# Side-chain changes in a minibinder against a MarR family regulator

The target was a MarR family EPS-associated transcriptional regulator from Betaproteobacteria, and the sequence used may represent one domain of it. The site lay across helical surface and the adjoining strands, where hydrophobic side chains were mixed with basic residues and accessible backbone groups.

Target sequence: MAYCVQSLNAGAALDSISAEETHLRVLRLIEVNPEMSQRELAEALGVSLGKTNYCLKALLDRGLIKVQNFRNSKNKAAYAYYLTPEGMRRKAGLTAGFLKRKIAEYQLLKREIELLKAEAGRMTDTET

Starting minibinder, 63 residues: PPDRLFTPQEIALYTGFLEDLLADGEISPDEFDTLLAQLNSPDVDERRRGWAFVQREARKPPQ

Modelled complex:
Amino acid sequence: MAYCVQSLNAGAALDSISAEETHLRVLRLIEVNPEMSQRELAEALGVSLGKTNYCLKALLDRGLIKVQNFRNSKNKAAYAYYLTPEGMRRKAGLTAGFLKRKIAEYQLLKREIELLKAEAGRMTDTET
Amino acid sequence: PPDRLFTPQEIALYTGFLEDLLADGEISPDEFDTLLAQLNSPDVDERRRGWAFVQREARKPPQ
């Protein structure tokens, strides 16, 4: 039941873009907070530590981020994640693309609701 | 699996992952040292062992 519902609609709207949405969220988070650990990123994203690592690896492989070592004030090795110029451009493109898709989805949903309202008015008289 | 040495950027990414596992208590300091040595190893079989651990952890659901 829950798996089928998720695969149909609610939790995975436009499954083909879900990875890009995750990439955008990661790029946004590290741009503002480059010193977040992978655990902190995972918590902010609502995904596992391993999933976060996999996503960061994918972004690194595409040349969208860099990893820089430094020593934090707690005397521990620390890693900061920075967007490359290509990462900045990708983030902007993803933002624009998701905005365009969300507007289109809103317009379709709005139209479908209006059609369903009209059908519901007629369906009180007949079944179909 | 990796047939080539990992780049310094990849090593930094995997090291950060292992440090978070260490801080969470999911691996011991000895396991951390072993895994890091495996990932940096010129021996393909050692590197594959370290890489396989990282891939296995990446597939675990959040708990």

Every effect was obtained by comparing interface scores between predicted complexes, so both structures and outcomes were computed rather than measured.

In the starting model, binder helix 1 ran from target L60 and V67, past K57, to L49 and R39. Binder helix 3 met target G50, and the loop after it reached target V47 and S48. Each trial was made from, and compared with, the best design up to that point, called the parent sequence.

## Binder helices 1 and 3 along target L49 to K57

Trial 1 combined Y14K, F17H and D24E and was predicted to impair binding greatly. In the parent sequence, binder Y14 lay against target K57, F17 covered target L49, G50 and N53, and D24 formed a salt bridge with target R39. The variant could not be placed reliably, so its contacts were unknown. A lysine facing another lysine, or a more polar ring at position 17, may have been unfavorable, but the changes were not separated.

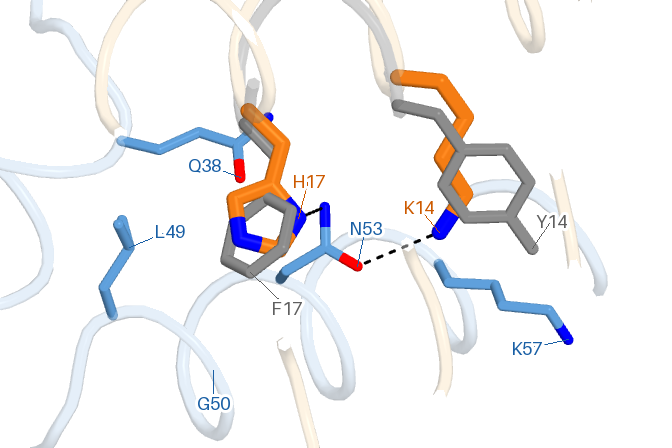
Binder changes F17H and Y14K with target Q38, L49, G50, N53 and K57, showing old side chains in gray, new ones in orange and target residues in blue. The close-ups each come from a single predicted structure, whose polar contacts are dashed; the discussion ignores those that don't recur across predictions.

Trial 2 made the single change A58V, which was superior by the score. The alanine, on binder helix 3, had touched only target G50, whereas valine also reached target N53 and Y54. Glycine leaves a shallow depression on a helix surface, and the branched side chain probably filled the surrounding space more fully. A58V was carried forward.

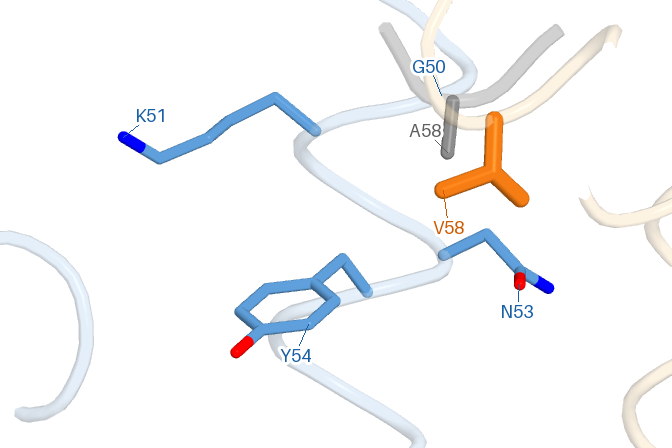
Binder change A58V beside target G50, K51, N53 and Y54.

In trial 3, Y14F, T34A and G50F together were predicted to improve binding. Without the hydroxyl, binder F14 stayed against target K57 and added target N53, which binder V58 no longer touched. Binder positions 34 (helix 2) and 50 (helix 3) had no persistent target contact before or after. The gain could have come from ring packing at position 14 or from effects on the binder's own fold, since both other changes introduced residues better suited to a helix. All three entered the parent sequence.

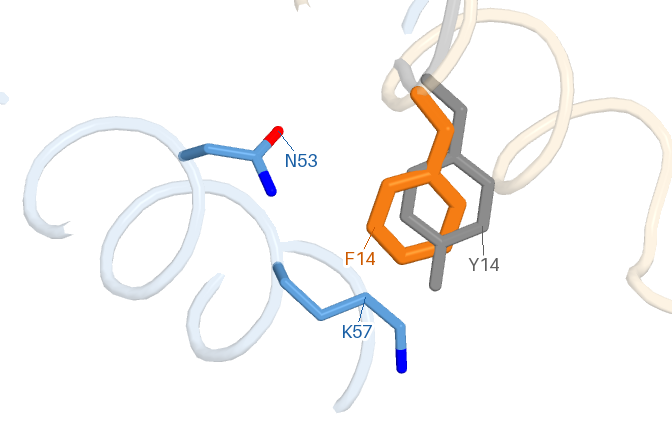
Binder change Y14F with target N53 and K57.

Trial 4 introduced F17Y, D20E and E57L and was markedly inferior by the score. Binder Y17 preserved the phenylalanine's contacts, and position 57 only grazed target G50 in either form. Binder D20 had hydrogen-bonded to the backbone of target Q38 and R39; the longer glutamate exchanged those bonds for a salt bridge with R39. This suggested that the placement of the carboxylate mattered more than its charge alone, although D20E was not tested separately.

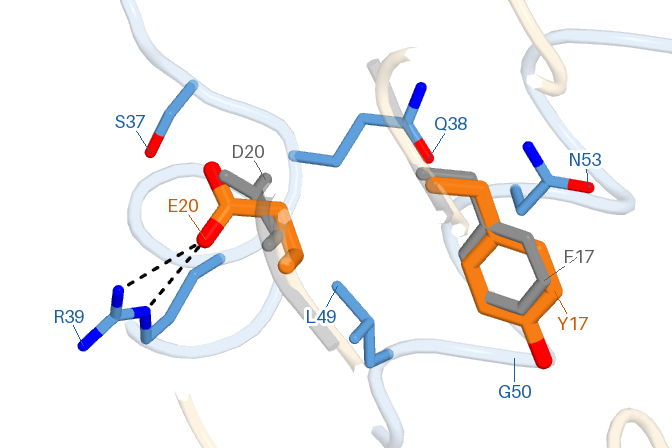
Binder changes D20E and F17Y near target Q38, R39, L49, G50 and N53.

## Binder positions 9 and 13 and their surroundings

The changes in trial 5, L13M, D20Q and V58F, were predicted to impair binding severely. Binder M13 kept the leucine's contacts with target Q38, L56 and K57 and extended to L60. Binder F58 added packing with target Y3 and K51 and a backbone hydrogen bond to K51, while binder E10 and W51 reached target L60 and K57, respectively. Binder Q20, however, lost the bonds to the target backbone at Q38 and R39. That loss may have outweighed the wider contact surface.

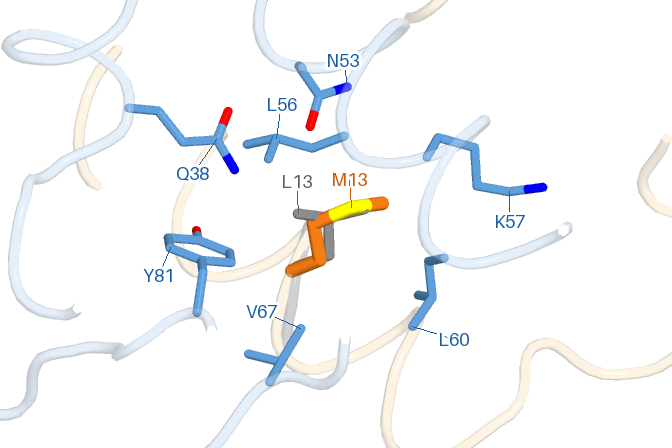
Binder change L13M among target Q38, L56, K57, L60, V67 and Y81.

With Q9W, L13W and D20Q, trial 6 was far inferior by the score. Binder Q9 had rested on target L60, K66 and V67 and hydrogen-bonded to the V67 backbone, while binder L13 had sat against target L56 and K57. No dependable arrangement emerged for the variant. Crowding by two tryptophans and disruption of the polar contacts at positions 9 and 20 were both plausible causes.

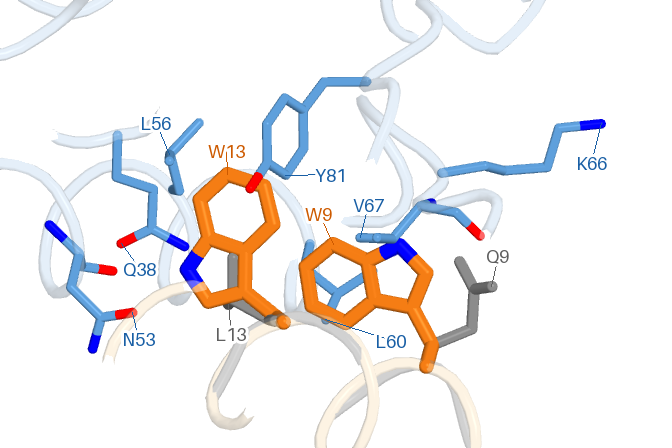
Binder changes L13W and Q9W, laid onto the earlier design's pose, with target Q38, L56, L60, K66 and V67.

Trial 7 tested L13F, F17K and P62G, a set predicted to impair binding strongly. The modelled complex was too uncertain to assign new contacts. In chemical terms, the changes enlarged position 13, put a charge where binder F17 had covered target L49 and G50, and removed the proline that had touched target V47. Any of these could have contributed.

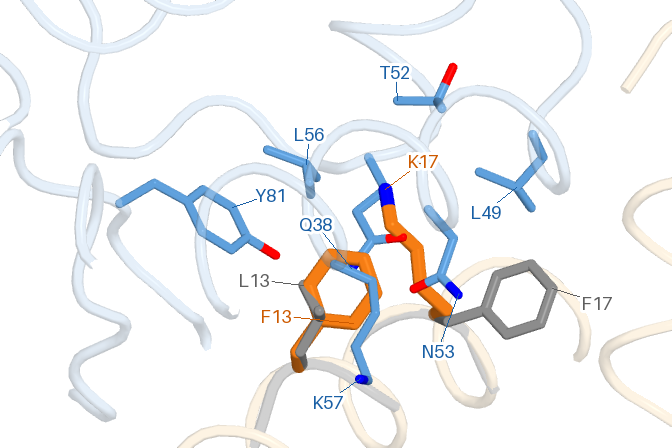
Binder changes L13F and F17K, superimposed on the earlier design's pose, with target Q38, L49, N53, L56 and K57.

In trial 8, Q9I alone was much inferior by the score. Isoleucine still touched target L60 and V67, but it lost K66 and could not hydrogen-bond to the V67 backbone. A new contact between binder P62 and target G46 did not compensate. The glutamine amide therefore appeared to supply something that hydrophobic packing could not: a polar partner for the backbone of the target strand.

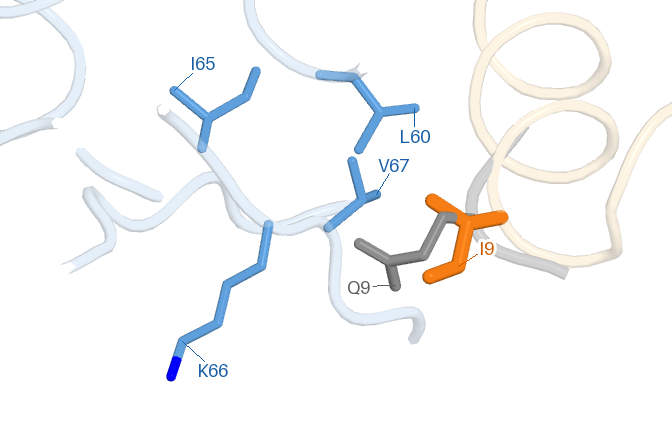
Binder change Q9I beside target L60, I65, K66 and V67.

Trial 9, L13V, left predicted binding essentially unchanged. The shorter valine no longer reached target L56 and K57, but the hydrogen bond from its backbone to target Q38 persisted. The leucine's side-chain packing thus seemed to contribute little, or to be readily offset. The parent sequence kept L13.

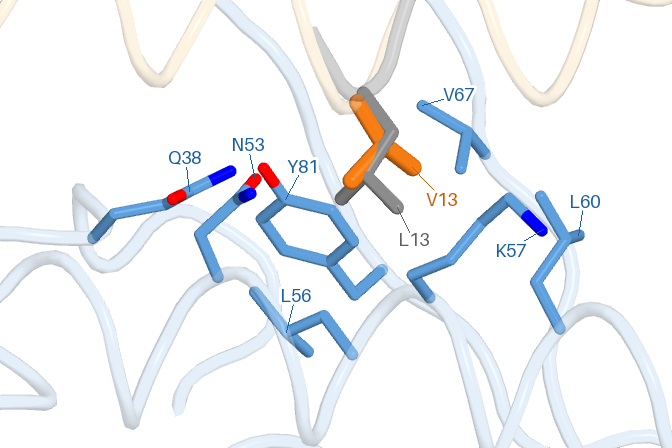
Binder change L13V with target Q38, N53, L56, K57 and L60.

Q9N, E19Y and D20Y, applied together in trial 10, were predicted to impair binding substantially. All three original residues had made hydrogen bonds: binder Q9 to the backbone of target V67, E19 to target Y79, and D20 to the backbone of target Q38 and R39. The variant gave no trustworthy docking geometry. Asparagine may have been too short to replace glutamine, and the tyrosines were unlikely to mimic the carboxylates.

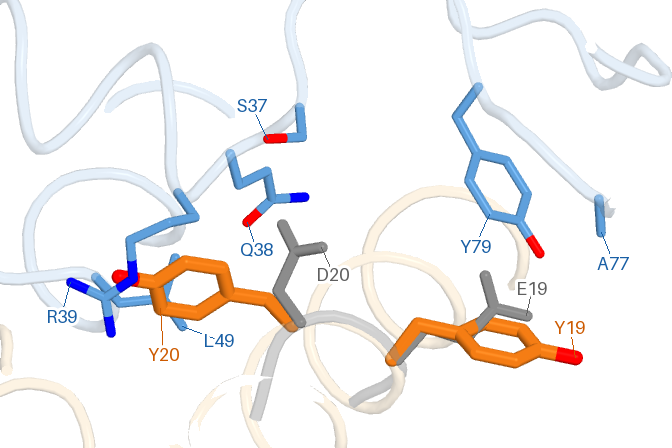
Binder changes D20Y and E19Y, laid onto the earlier design's pose, with target Q38, R39, L49, A77 and Y79.

Trial 11 made only the change L13Y and was inferior by a wide margin in the score. The binder adopted a different pose, in which Y13 had left target Q38, L56 and K57 to lie against I103, A104 and Q107 and hydrogen-bond to the A104 backbone. Since valine had been tolerated, a reasonable inference was that the original site could not accommodate a large, hydroxyl-bearing ring at this position.

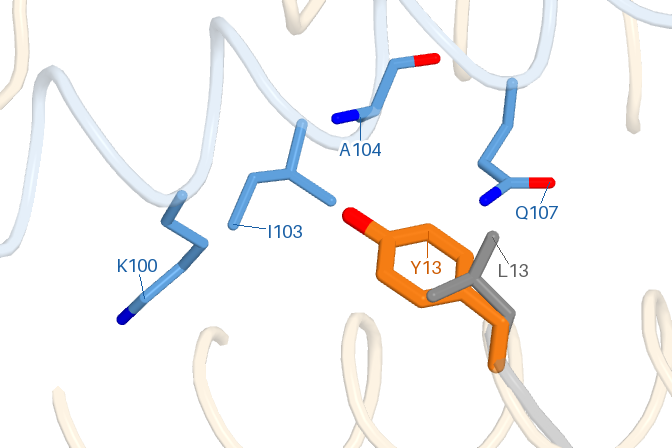
Binder change L13Y, with the old binder laid onto the new pose, near target K100, I103, A104 and Q107.

For trial 12, L13F, D20Y and P62K were predicted to impair binding greatly. They replaced the leucine against target L56 and K57, the aspartate bonded to target Q38 and R39, and the proline against target V47. The variant's placement was unresolved, so its contacts offered no explanation. The result was consistent with the other aromatic changes at position 13, although losing D20 was an equally credible cause.

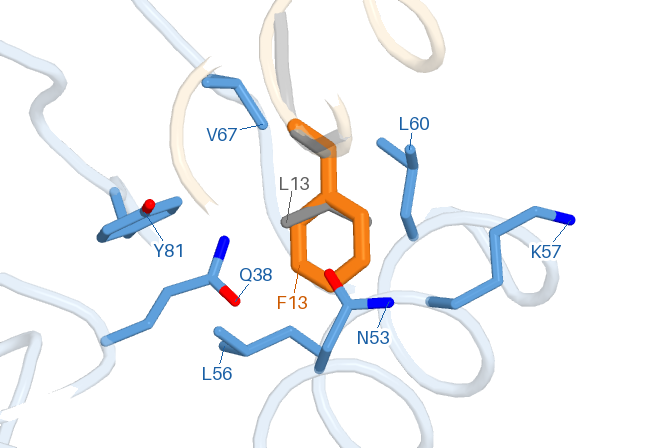
Binder change L13F, superimposed on the earlier design's pose, with target Q38, L56, K57, L60 and V67.

## The target strands and the surface around target Y54

Trial 13 combined A12L, V54Y and Q55M and was superior by the score. Binder L12 kept the alanine's contact with target V67 and exchanged target Y79 for N69. On helix 3, binder V54 had only brushed target N53; the new tyrosine packed against target N53 and Y54, hydrogen-bonding to the former and to the backbone of the latter. Binder M55 also met target Y54, where the glutamine had made no lasting contact.

Elsewhere, the backbone of binder L13 gained a hydrogen bond to target N53, binder W51 reached target K57, and binder F14 lost target N53. Fuller engagement of helix 3 was a likely source of the gain, but L12 may have shared in it. All three changes were carried forward.

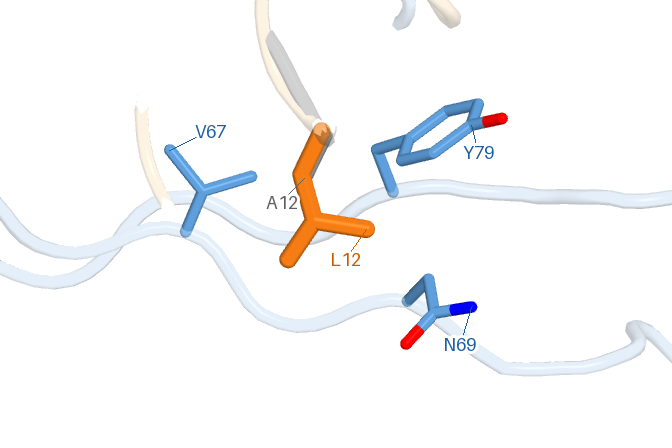
Binder change A12L beside target V67, N69 and Y79.

In trial 14, Q9F, T15H and F17Y were predicted to impair binding. Binder H15 formed a hydrogen bond with target Y79, which the threonine had scarcely reached, and binder Y17 retained the existing contacts. Binder F9 stayed against target L60 and V67 but gave up K66 and the backbone hydrogen bond. The resemblance to Q9I made position 9 the most likely cause.

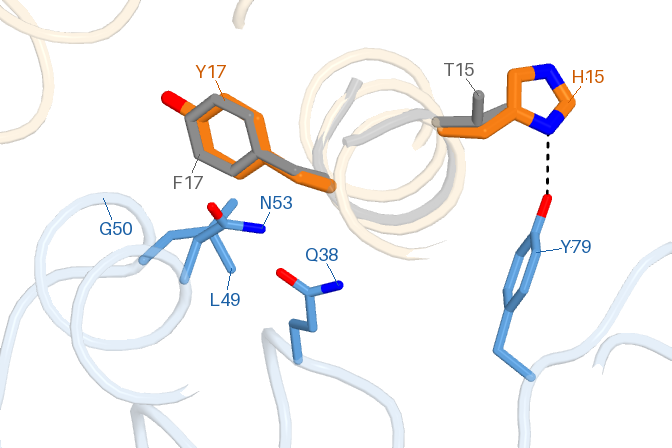
Binder changes F17Y and T15H with target Q38, L49, G50, N53 and Y79.

Trial 15 applied F17Y alone, and the score was about level with that of the parent sequence. Both rings covered target L49, G50 and N53, and the hydroxyl added no hydrogen bond to the target. This suggested that the accompanying changes accounted for the decline in trial 14, and perhaps in trial 4. F17 was retained.

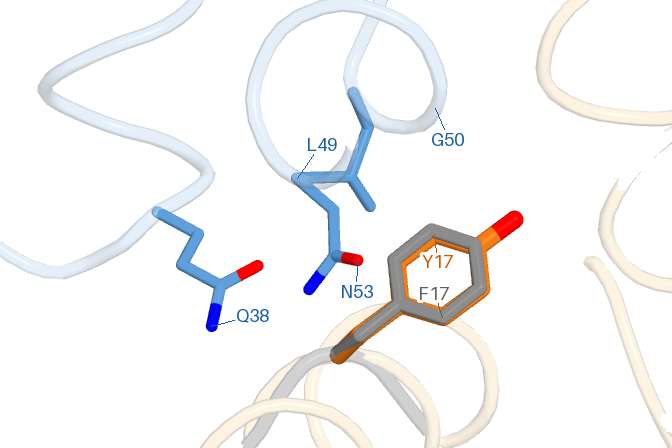
Binder change F17Y near target Q38, L49, G50 and N53.

Trial 16, comprising Q9L, G16W and V58N, was far inferior by the score. Binder L9 touched only target L60, having lost K66 and both the packing and the hydrogen bond at V67. Binder W16 lay against target Y79, where the glycine had made only marginal contact with Q38 and Y79. Binder N58 kept target Y54 but lost G50, and binder Y54 gained a bond to the backbone of target N53. The loss at position 9 fitted the earlier pattern, although bulk at 16 or polarity at 58 may have added to it.

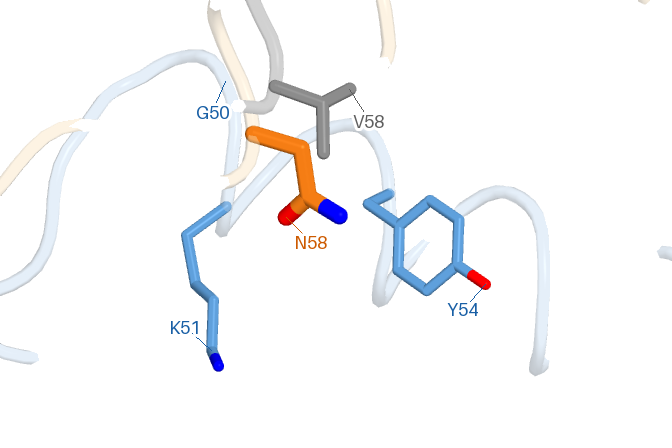
Binder change V58N beside target G50, K51 and Y54.

## The interface as a whole

The best design was that of trial 13, which carried A12L, Y14F, T34A, G50F, V54Y, Q55M and A58V. It was far superior to the starting design by the score, and its interface was predicted with confidence.

Final sequence: PPDRLFTPQEILLFTGFLEDLLADGEISPDEFDALLAQLNSPDVDERRRFWAFYMREVRKPPQ

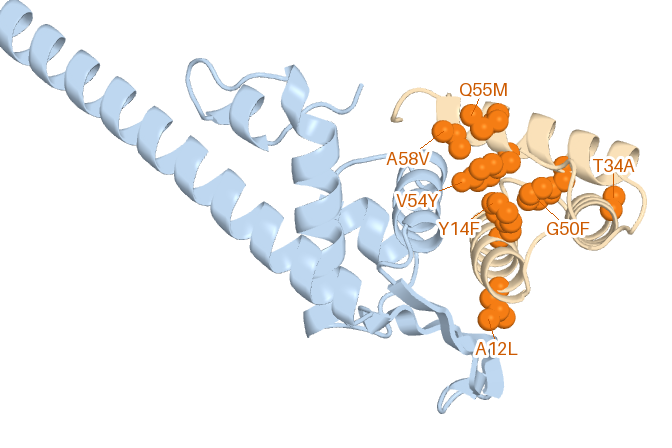
The whole final complex, with the target in pale blue, the binder in pale orange and side chains that differ from the start as orange spheres.

The predictions favored a binder whose helix 1 held the target's backbone through glutamine at position 9, facing target V67, and aspartate at position 20, facing target Q38 and R39. A single change supported the role of Q9, whereas the evidence for D20 came only from combinations. Between them, the models preferred a modest aliphatic residue at 13, leucine or valine, and phenylalanine or tyrosine at 17 over target L49 and G50. Binder E10 and D24 paired with target K57 and R39, binder E19 bonded to target Y79, and binder L12, F14 and L21 supplied further packing.

On helix 3, the predictions favored valine at 58 against target G50 and Y54 and, as part of a combined change, tyrosine at 54 and methionine at 55 around target N53 and Y54. They disfavored aromatic residues at 13, along with every tested variant that replaced Q9 or D20 or put histidine or lysine at 17. Added packing accompanied better predicted binding only when the hydrogen bonds to the target's backbone were preserved.